# Shaping an antibody around a tryptophan loop

A tryptophan reaches from a loop of the target to a spot where the antibody's heavy chain (HC) and light chain (LC) meet. The target is a DUF1905 domain-containing protein from Alphaproteobacteria, possibly just one domain of it. Every structure and binding effect here is computed, and none has been observed.

Target: MSYSFTGRLWRWQGEAPASWIFVTLPGDIAFEIKCQVADRRAWGSVAVEARIGATAWHTSLFPEKAAGSYLLPIKASVRKTENLGDGDEATIELTVKG

Starting antibody Fv: VH: QVQLQESGPGLVKPSETLSLTCTVSGGSDDEDVSVLGWIRQPPGKGLEWIGSIYFVGTPYYNPSLKSRVTISVDTSKNQFSLKMNSMTAADTAVYYCARADDEFDDDDDDDDYEPKAYWGQGTLVTVSS VL: QSALTQPPSVSGAPGQRVAISCTGSSAGFLAGNGVHWYQQLPRTAPKLLIYGSDKRASGVPDRFSGSQSGTSASLVITGLQPEDEADYFCQSLDSSEMRLVFGTGTKVTVL

Modelled complex:
């Protein structure tokens, strides 16, 4: 299953030794993913392949109760290659692996 | 590869606070994401989930323990911790830390992935007066 | 509250088949999250055996298999070996509360 959306990069504000940047999935896409993951993970994350521009990588979606959605972490290497930072928008393609 | 090791006191007096640290080694880079958790097992009994954190987000706790448990990440990037207040004899158990993540095999154009669950060896915590 | 119930024990002779059930308290509990199975040898940490209800972790012999239907999951061991004597736990997620739930555990005895 593949999805495409535009999301805004935002920086995690919590206590952490390194900066993490995320995109929050649109609620309708998050709902579809929750309903359609055929190979469910018993710890709550969802394995994905993500792509921005020509840059693809593997990661996991993490549930976020406050947002009623999933968070997608955007690796520093991807942000450097695609010239993205906190507050920027990106068009993201996701392929759900389970 | 990834290894987890619990550390902390093996003996705790009733009403005191348990403090455990899990050290994670063998990870790939600073931006690795995972689900981190604490699970306990009283002697001769089953596994009880204490709580989890989605690497840096808000922790989720077992409702029966929530009032006295704190899980945190980031006393260092390779450690996460458990604090449990008001210990009683019923809290005597082996305490495990655990990490769940995904492993992808990119070596031959194969898109396969495998969920992984890594557990520490466990540390016995005895609550005794 | 959600729960996963397993038989307390099963036994078999070497070479035989044993099956371990894992039953949720409601039909929606196991839907959408899958079931992991863990093997716990005496005095050791659990080890992931089956993930996603029916997929073997790397290095797990093919005599171990898993399945899921509705509120029930099953672990089957064929060709039972003496080293299979262990405790086995199922585990899933109560996604309504983001809570990990472990099964009550099953001791497998090899006769």
């Amino acid at each position: 299953m593949s999805y495409s959306f535009t999301g805004r990069l935002w920086r995690w504000q919590g206590e952490a030794p390194a900066s993490w940047i995320f995109v929050t999935l649109p609620g309708d896409i998050a709902f579809e993913i929750k309903c359609q993951v055929a190979d469910r993970r018993a710890w709550g994350s969802v394995a994905v392949e993500a792509r921005i521009g020509a840059t693809a990588w593997h990661t996991s979606l993490f549930p976020e109760k406050a947002a009623g959605s999933y968070l997608l972490p955007i690796k520093a290497s991807v942000r450097k290659t695609e010239n993205l930072g906190d507050g920027d928008e990106a068009t993201i393609e996701l392929t759900v692996k389970g | 590869q990834v290894q987890l090791q619990e550390s902390g006191p093996g003996l705790v007096k009733p009403s005191e606070t348990l403090s455990l640290t899990c050290t994670v080694s063998g990870g790939s880079d600073d931006e690795d994401v995972s689900v981190l958790g604490w699970i306990r097992q009283p002697p001769g009994k089953g596994l009880e989930w204490i709580g989890s954190i989605y690497f840096v987000g808000t922790p989720y706790y077992n409702p029966s323990l929530k009032s006295r448990v704190t899980i945190s990440v980031d006393t260092s990037k390779n450690q996460f911790s458990l604090k449990m207040n008001s210990m009683t004899a019923a809290d005597t158990a082996v305490y495990y830390c655990a990490r769940a993540d995904d492993e992808f095999d990119d070596d031959d154009d194969d898109d396969d992935y495998e969920p992984k669950a890594y557990w520490g060896q466990g540390t016995l915590v005895t609550v005794s007066s | 509250q959600s729960a996963l119930t397993q038989p307390p024990s099963v036994s078999g002779a070497p070479g035989q088949r044993v099956a371990i059930s894992c039953t949720g308290s409601s039909a929606g509990f196991l839907a959408g999250n899958g079931v992991h199975w863990y093997q716990q040898l005496p005095r050791t940490a659990p080890k992931l055996l089956i993930y996603g209800s029916d997929k073997r972790a790397s290095g797990v012999p093919d005599r171990f298999s898993g399945s899921q239907s509705g509120t029930s999951a099953s672990l089957v061991i064929t060709g039972l070996q003496p080293e299979d004597e262990a405790d086995y736990f199922c585990q899933s997620l109560d996604s309504s509360e983001m809570r990990l739930v472990f099964g009550t555990g099953t001791k497998v005895t090899v006769l």

That tryptophan is Trp43, and nearby strands present Phe22, Phe62 and Pro63. Residues labelled HC or LC are the antibody's, and all others are the target's. Numbering runs sequentially along each chain.

## HC E31D

Can the E31D mutant out-bind the running best, for now the starting design? Prediction: yes, it can.

In CDR-H1, HC Glu31 rests against Lys75 and Ala76 and hydrogen-bonds to the Ala76 backbone. The shorter aspartate makes no lasting contact, while HC Thr58 gains hydrogen bonds to Glu64 and touches Lys65. The benefit may therefore be indirect. E31D is carried forward.

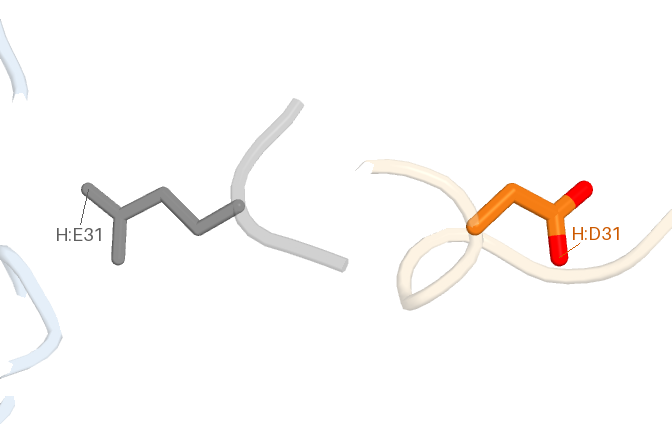
HC E31D, with the old binder laid onto the new pose, the old side chain gray and the new orange; target residues, blue elsewhere, are too distant to draw. Throughout, dashed lines are the polar contacts of just the one model drawn; some don't hold up in repeat predictions, and the text doesn't count them.

## HC Y54H and LC S53I

Where does this mutant land relative to the running best? Prediction: far below it.

HC Tyr54, in CDR-H2, hydrogen-bonds to the Trp43 backbone and lies against Trp43, Gly44, Phe62 and Pro63. The smaller histidine keeps only Phe62. In CDR-L2, LC Ile53 newly touches Asp39. Losing the tyrosine's reach is a plausible cause, though the mutations are not tested apart.

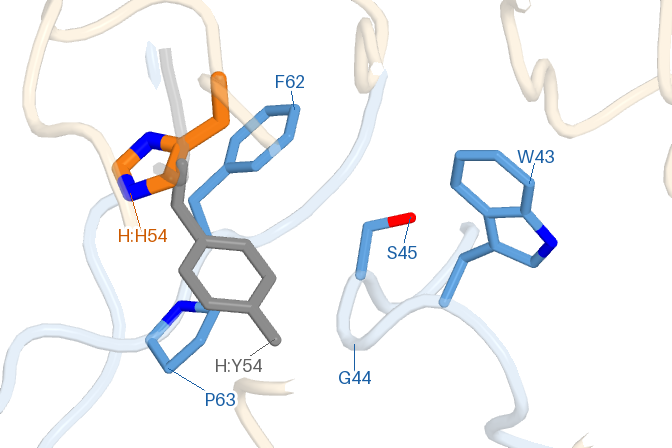
HC Y54H beside Trp43, Gly44, Phe62 and Pro63.

## HC D102N

Would D102N tighten or loosen the grip on the target? Prediction: loosen it.

In CDR-H3, the neutral amide does what the acid does, hydrogen-bonding to Ser45 and Ser60 and touching Ala47. The local contacts thus leave the result unexplained. Farther off, HC Tyr54 loses its bond to the Trp43 backbone, which may contribute.

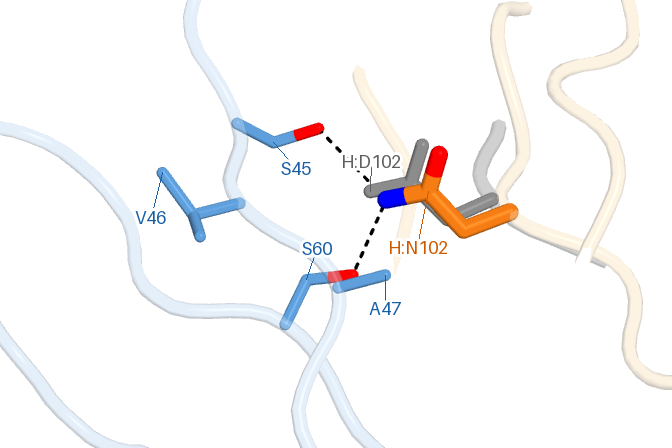
HC D102N beside Ser45, Ala47 and Ser60.

## HC Y60L and LC L100I

Can this pair out-bind the running best? Prediction: no, it falls far short.

HC Tyr60, in CDR-H2, lies along Lys65 and hydrogen-bonds to its backbone. Leucine has no hydroxyl and loses the contact altogether. In CDR-L3, LC Ile100 still meets Trp43, as the leucine does. The missing tyrosine is the more visible loss, but isoleucine's different branching could also matter.

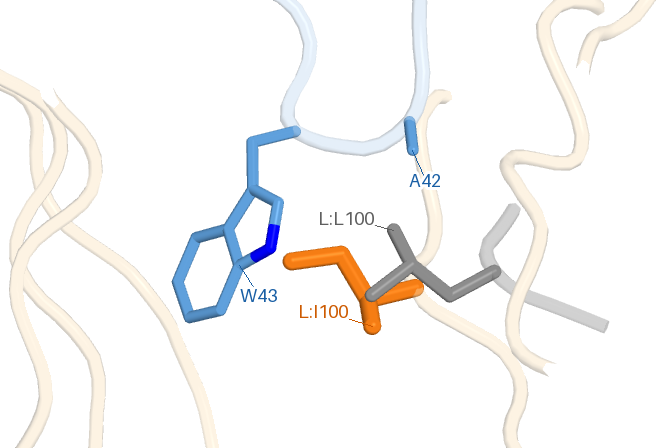
LC L100I beside Ala42 and Trp43.

## HC Y113H and LC G34N

Where do these mutations leave the design relative to the running best? Prediction: below it.

HC Tyr113, in CDR-H3, spans Ala47, Lys97 and Gly98 and hydrogen-bonds to the Gly98 backbone. Histidine keeps only Lys97, adding a backbone hydrogen bond to Arg41. In CDR-L1, LC Gly34 bonds backbone to backbone with Asp39, whereas asparagine merely grazes Asp39 and Arg40. Either loss could be responsible.

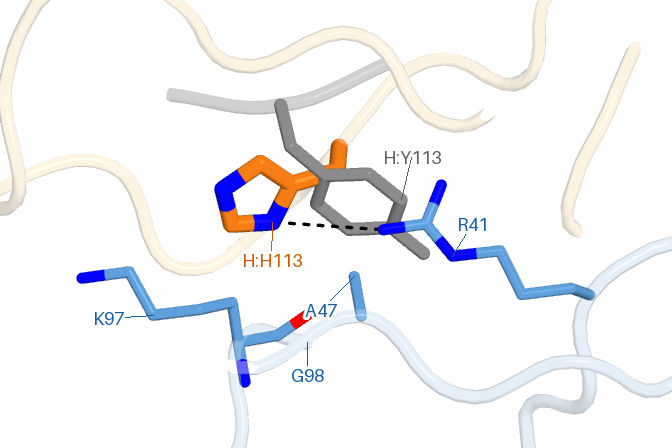
HC Y113H with Arg41, Ala47, Lys97 and Gly98.

## HC F104V, HC D111T and LC L93K

Would these mutations tighten or loosen the grip? Prediction: loosen it greatly.

The mutant yields no reliable complex, so only the old contacts can guide us. In CDR-H3, HC Phe104 covers Ala47, His58 and Lys97, and HC Asp111 brushes Lys97. In CDR-L3, LC Leu93 touches Trp43. Shrinking the ring, removing the acid and putting a charge beside Trp43 could each be costly.

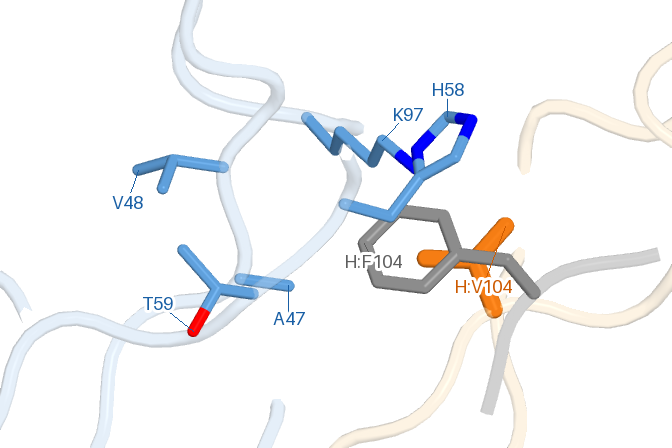
HC F104V with Ala47, His58 and Lys97.

## HC A100L and LC G32V

Can this mutant out-bind the running best? Prediction: no, it falls well short.

HC Ala100, in CDR-H3, sits against Trp43, and LC Gly32, in CDR-L1, skims Ala38 and Asp39. Both replacements add bulk where space may be scarce. Crowding is only a guess, since the mutant cannot be placed on the target with confidence.

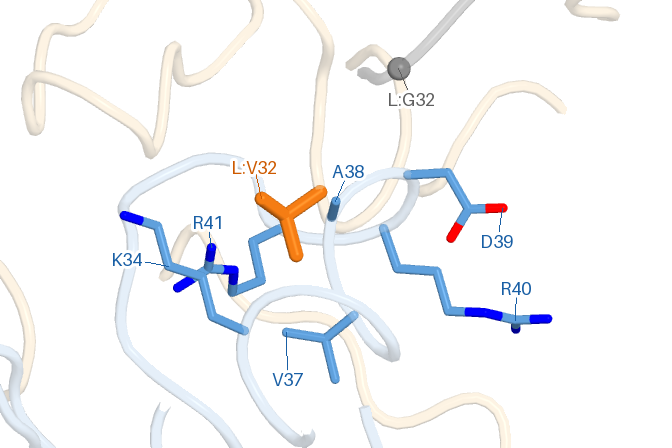
LC G32V laid onto the earlier design's pose, near Ala38, Asp39 and Arg40.

## LC N33E

Where does N33E land relative to the running best? Prediction: below it.

Both side chains make only glancing contact with Ala38 and Asp39 from CDR-L1. Glutamate brings a negative charge near Asp39, so repulsion is possible. Elsewhere, LC Glu97 gains a salt bridge to Lys65, while HC Thr58 loses its Lys65 contact and its backbone bond to Glu64.

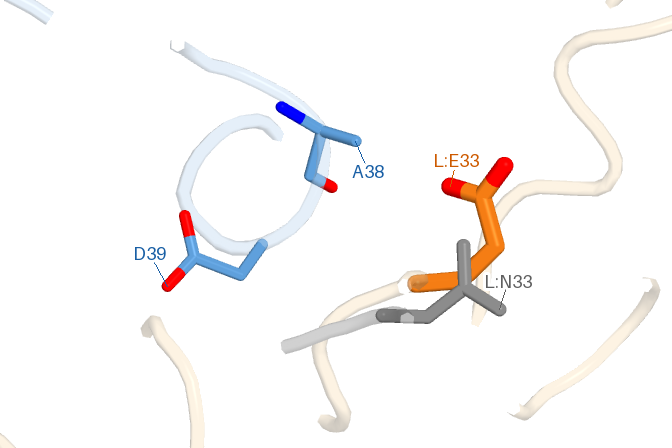
LC N33E beside Ala38 and Asp39.

## HC S34W and HC T58Y

Would these aromatics tighten or loosen the grip? Prediction: loosen it.

HC Ser34, in CDR-H1, just reaches Phe62, and HC Thr58, in CDR-H2, hydrogen-bonds to Glu64 and touches Lys65. Neither new ring finds a lasting partner. The antibody shifts on the target and HC Tyr54 loses its Trp43 bond, suggesting that the added bulk disturbs the fit.

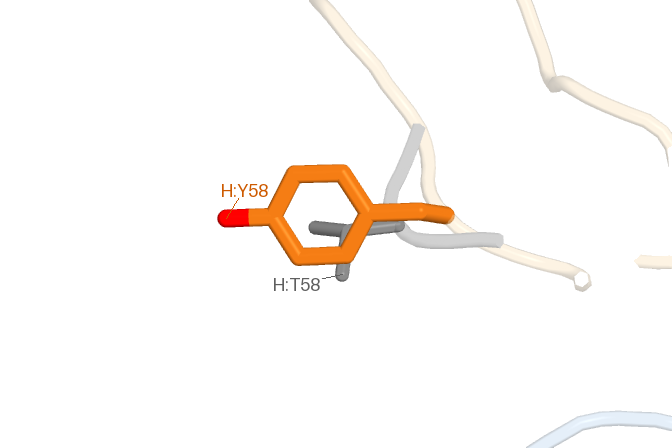
HC T58Y, with the old binder laid onto the new pose and no target residue near enough to draw.

## HC Y113W, LC G52W and LC Q91W

Can this tryptophan-rich mutant out-bind the running best? Prediction: no, it falls far short.

The mutations replace HC Tyr113 against Ala47, Lys97 and Gly98, LC Gly52 near Asp39 in CDR-L2, and LC Gln91, which hydrogen-bonds to the Ala42 backbone from CDR-L3. No trustworthy binding arrangement emerges. The large rings may not fit, but none can be singled out.

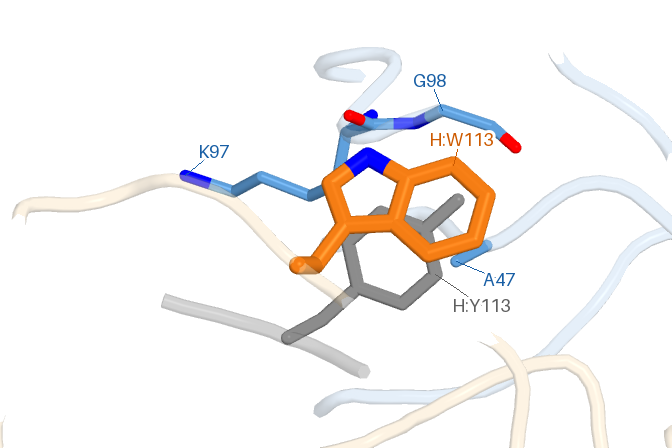
HC Y113W laid onto the earlier design's pose, with Ala47, Lys97 and Gly98.

## HC F55P and HC P115V

Where does this pair land relative to the running best? Prediction: above it.

In CDR-H2, HC Phe55 meets Trp20 and Phe22, whereas proline meets Phe22 and Phe62. Neighbouring HC Val56 gains Leu71, and framework HC Thr75 gains Trp12. A compact, rigid proline may seat the loop better among these aromatics. HC position 115 makes no lasting contact either way, though valine could reshape CDR-H3. Both mutations are carried forward and share the credit.

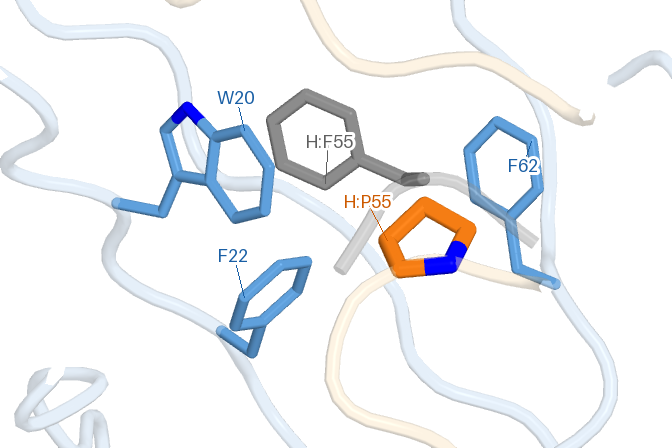
HC F55P with Trp20, Phe22 and Phe62.

## HC Y54F

Would Y54F tighten or loosen the grip? Prediction: loosen it.

Phenylalanine keeps the ring contacts with Gly44, Phe62 and Pro63 but cannot hydrogen-bond to the Trp43 backbone. Only the hydroxyl is removed, so this is good evidence that the bond helps. The earlier histidine mutant loses the same bond.

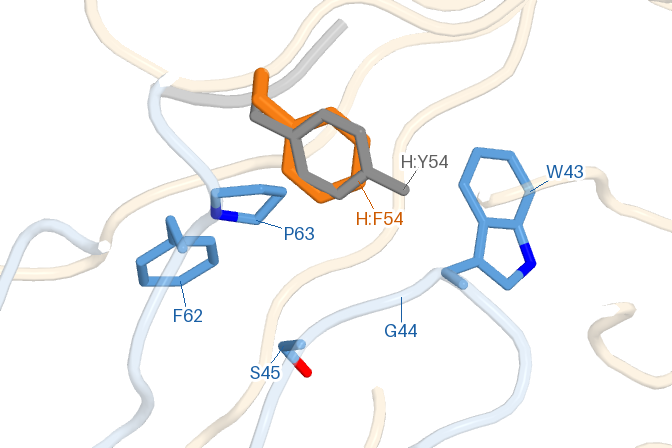
HC Y54F beside Trp43, Gly44, Phe62 and Pro63.

## HC V56Y and LC Q91L

Can this mutant out-bind the running best? Prediction: no, it trails by a wide margin.

HC Val56 nestles among Trp10, Trp12, Trp20, Phe22 and Leu71. Tyrosine gives up the tryptophan packing and extends toward Phe62, Pro63 and Glu64, despite making new hydrogen bonds to Trp12 and Pro63. LC Leu91 cannot reproduce glutamine's bonds to the Ala42 backbone and Trp43. Poorer shape and lost polar partners may both count.

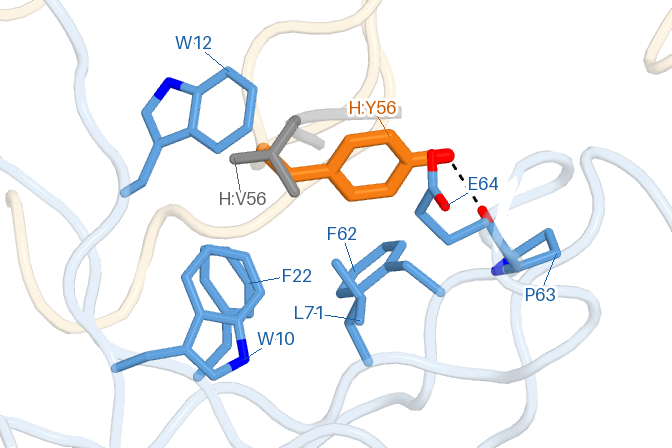
HC V56Y with Trp10, Trp12, Phe22, Phe62, Pro63 and Leu71.

## HC P59A, HC D102N and HC A117V

Where does this mutant land relative to the running best? Prediction: above it.

HC Val117, in CDR-H3, reaches Trp43, which the alanine does not. HC Asn102 keeps Ser45, Ser60 and Ala47 and adds a hydrogen bond to the Ala42 backbone. HC position 59, in CDR-H2, stays clear of the target, while HC Asp30 newly engages Lys75, Ala76 and Ser77. D102N alone is unfavorable in the earlier design, so the gain probably depends on its companions or the changed background. All three are carried forward.

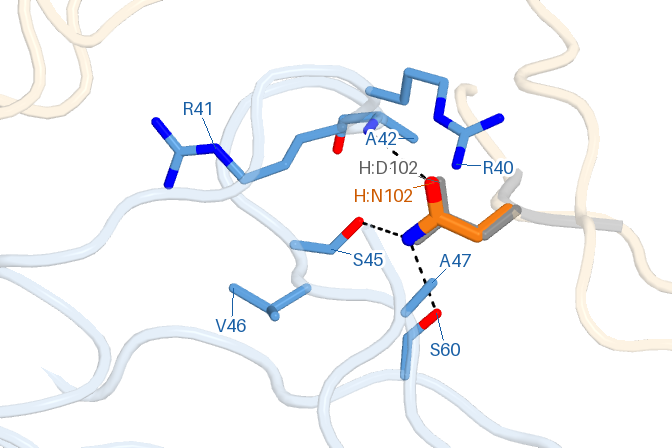
HC D102N with Ala42, Ser45, Ala47 and Ser60.

## HC P55L, HC V56I and LC Y51F

Would these mutations tighten or loosen the grip? Prediction: loosen it greatly.

HC Pro55 now contacts Trp20, Phe22 and Phe62, but leucine only brushes Trp20. HC Ile56 loses Trp10, and framework LC Phe51 loses the tyrosine's faint contact with Arg40. HC Asp30 also lets go of Lys75, Ala76 and Ser77. The larger side chains make less contact, suggesting that shape matters more here than hydrophobicity.

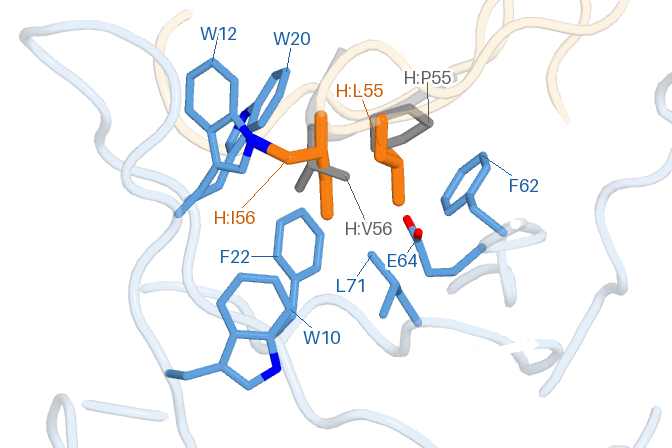
HC V56I and HC P55L among Trp10, Trp12, Trp20, Phe22, Phe62 and Leu71.

## HC V56F, HC N102K and HC Y113E

Can this mutant out-bind the running best? Prediction: no, it falls far short.

HC Phe56 gains Trp20 and a backbone bond to Trp12 but loses Trp10 and Leu71. The long HC Lys102 abandons asparagine's hydrogen bonds and only skims Ser60. HC Glu113 loses Ala47 and Lys97, despite a charge that might attract the lysine. The antibody shifts too, so the blame cannot be divided.

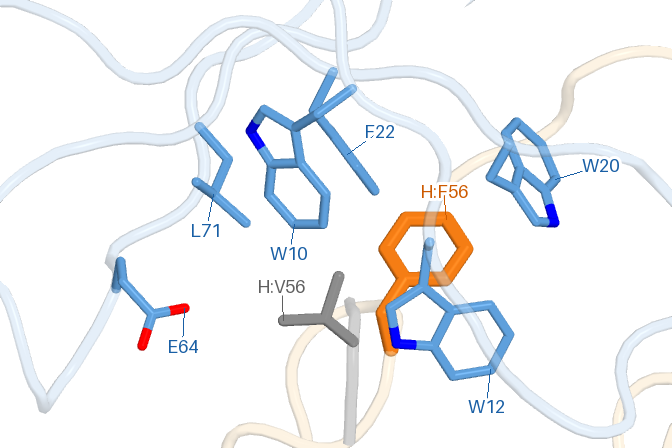
HC V56F among Trp10, Trp12, Trp20, Phe22 and Leu71.

## The overall best

The best design carries HC E31D, F55P, P59A, D102N, P115V and A117V, with the LC unchanged. It is predicted to bind far better than the start, with a confidently modelled interface.

Final antibody Fv: VH: QVQLQESGPGLVKPSETLSLTCTVSGGSDDDDVSVLGWIRQPPGKGLEWIGSIYPVGTAYYNPSLKSRVTISVDTSKNQFSLKMNSMTAADTAVYYCARADNEFDDDDDDDDYEVKVYWGQGTLVTVSS VL: QSALTQPPSVSGAPGQRVAISCTGSSAGFLAGNGVHWYQQLPRTAPKLLIYGSDKRASGVPDRFSGSQSGTSASLVITGLQPEDEADYFCQSLDSSEMRLVFGTGTKVTVL

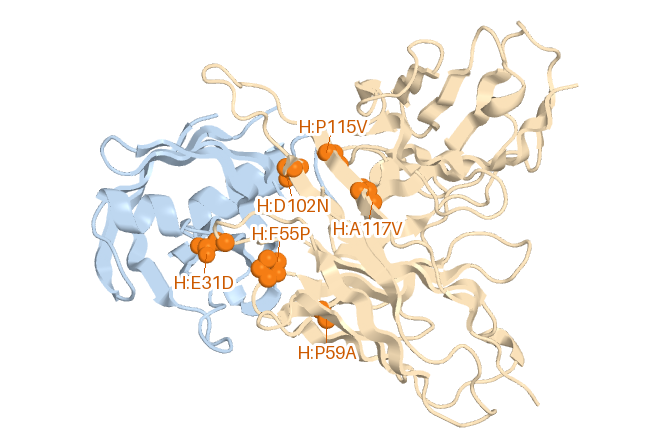
The final complex, with the target pale blue, the binder pale orange and side chains that differ from the start as orange spheres.

## What does this target want?

Around Trp43, the predictions favor small or aliphatic side chains: HC Val35, Ala98, Ala100 and Val117, and LC Leu100. They also favor hydrogen-bonding partners there, namely LC Gln91 and, with the clearest evidence, HC Tyr54.

The aromatic patch of Trp10, Trp12, Trp20, Phe22 and Phe62 appears to suit compact HC Pro55 and Val56. Ala47 and Lys97 take the rings of HC Phe104 and Tyr113, and Lys65 takes HC Tyr60. Ser45 and Ser60 pair with a short polar residue at HC 102, with asparagine favored only in the final combination. In that design, HC Asp30 and Asp31 engage the stretch from Lys75 to Arg79, and HC Asp111 forms a salt bridge with Lys97.

The predictions argue against removing the HC Tyr54 hydroxyl or adding an acid near Asp39. More tentatively, because those mutations come in groups, they disfavor enlarging HC Val56, replacing the contacting rings of CDR-H3, and putting bulk or charge beside Trp43.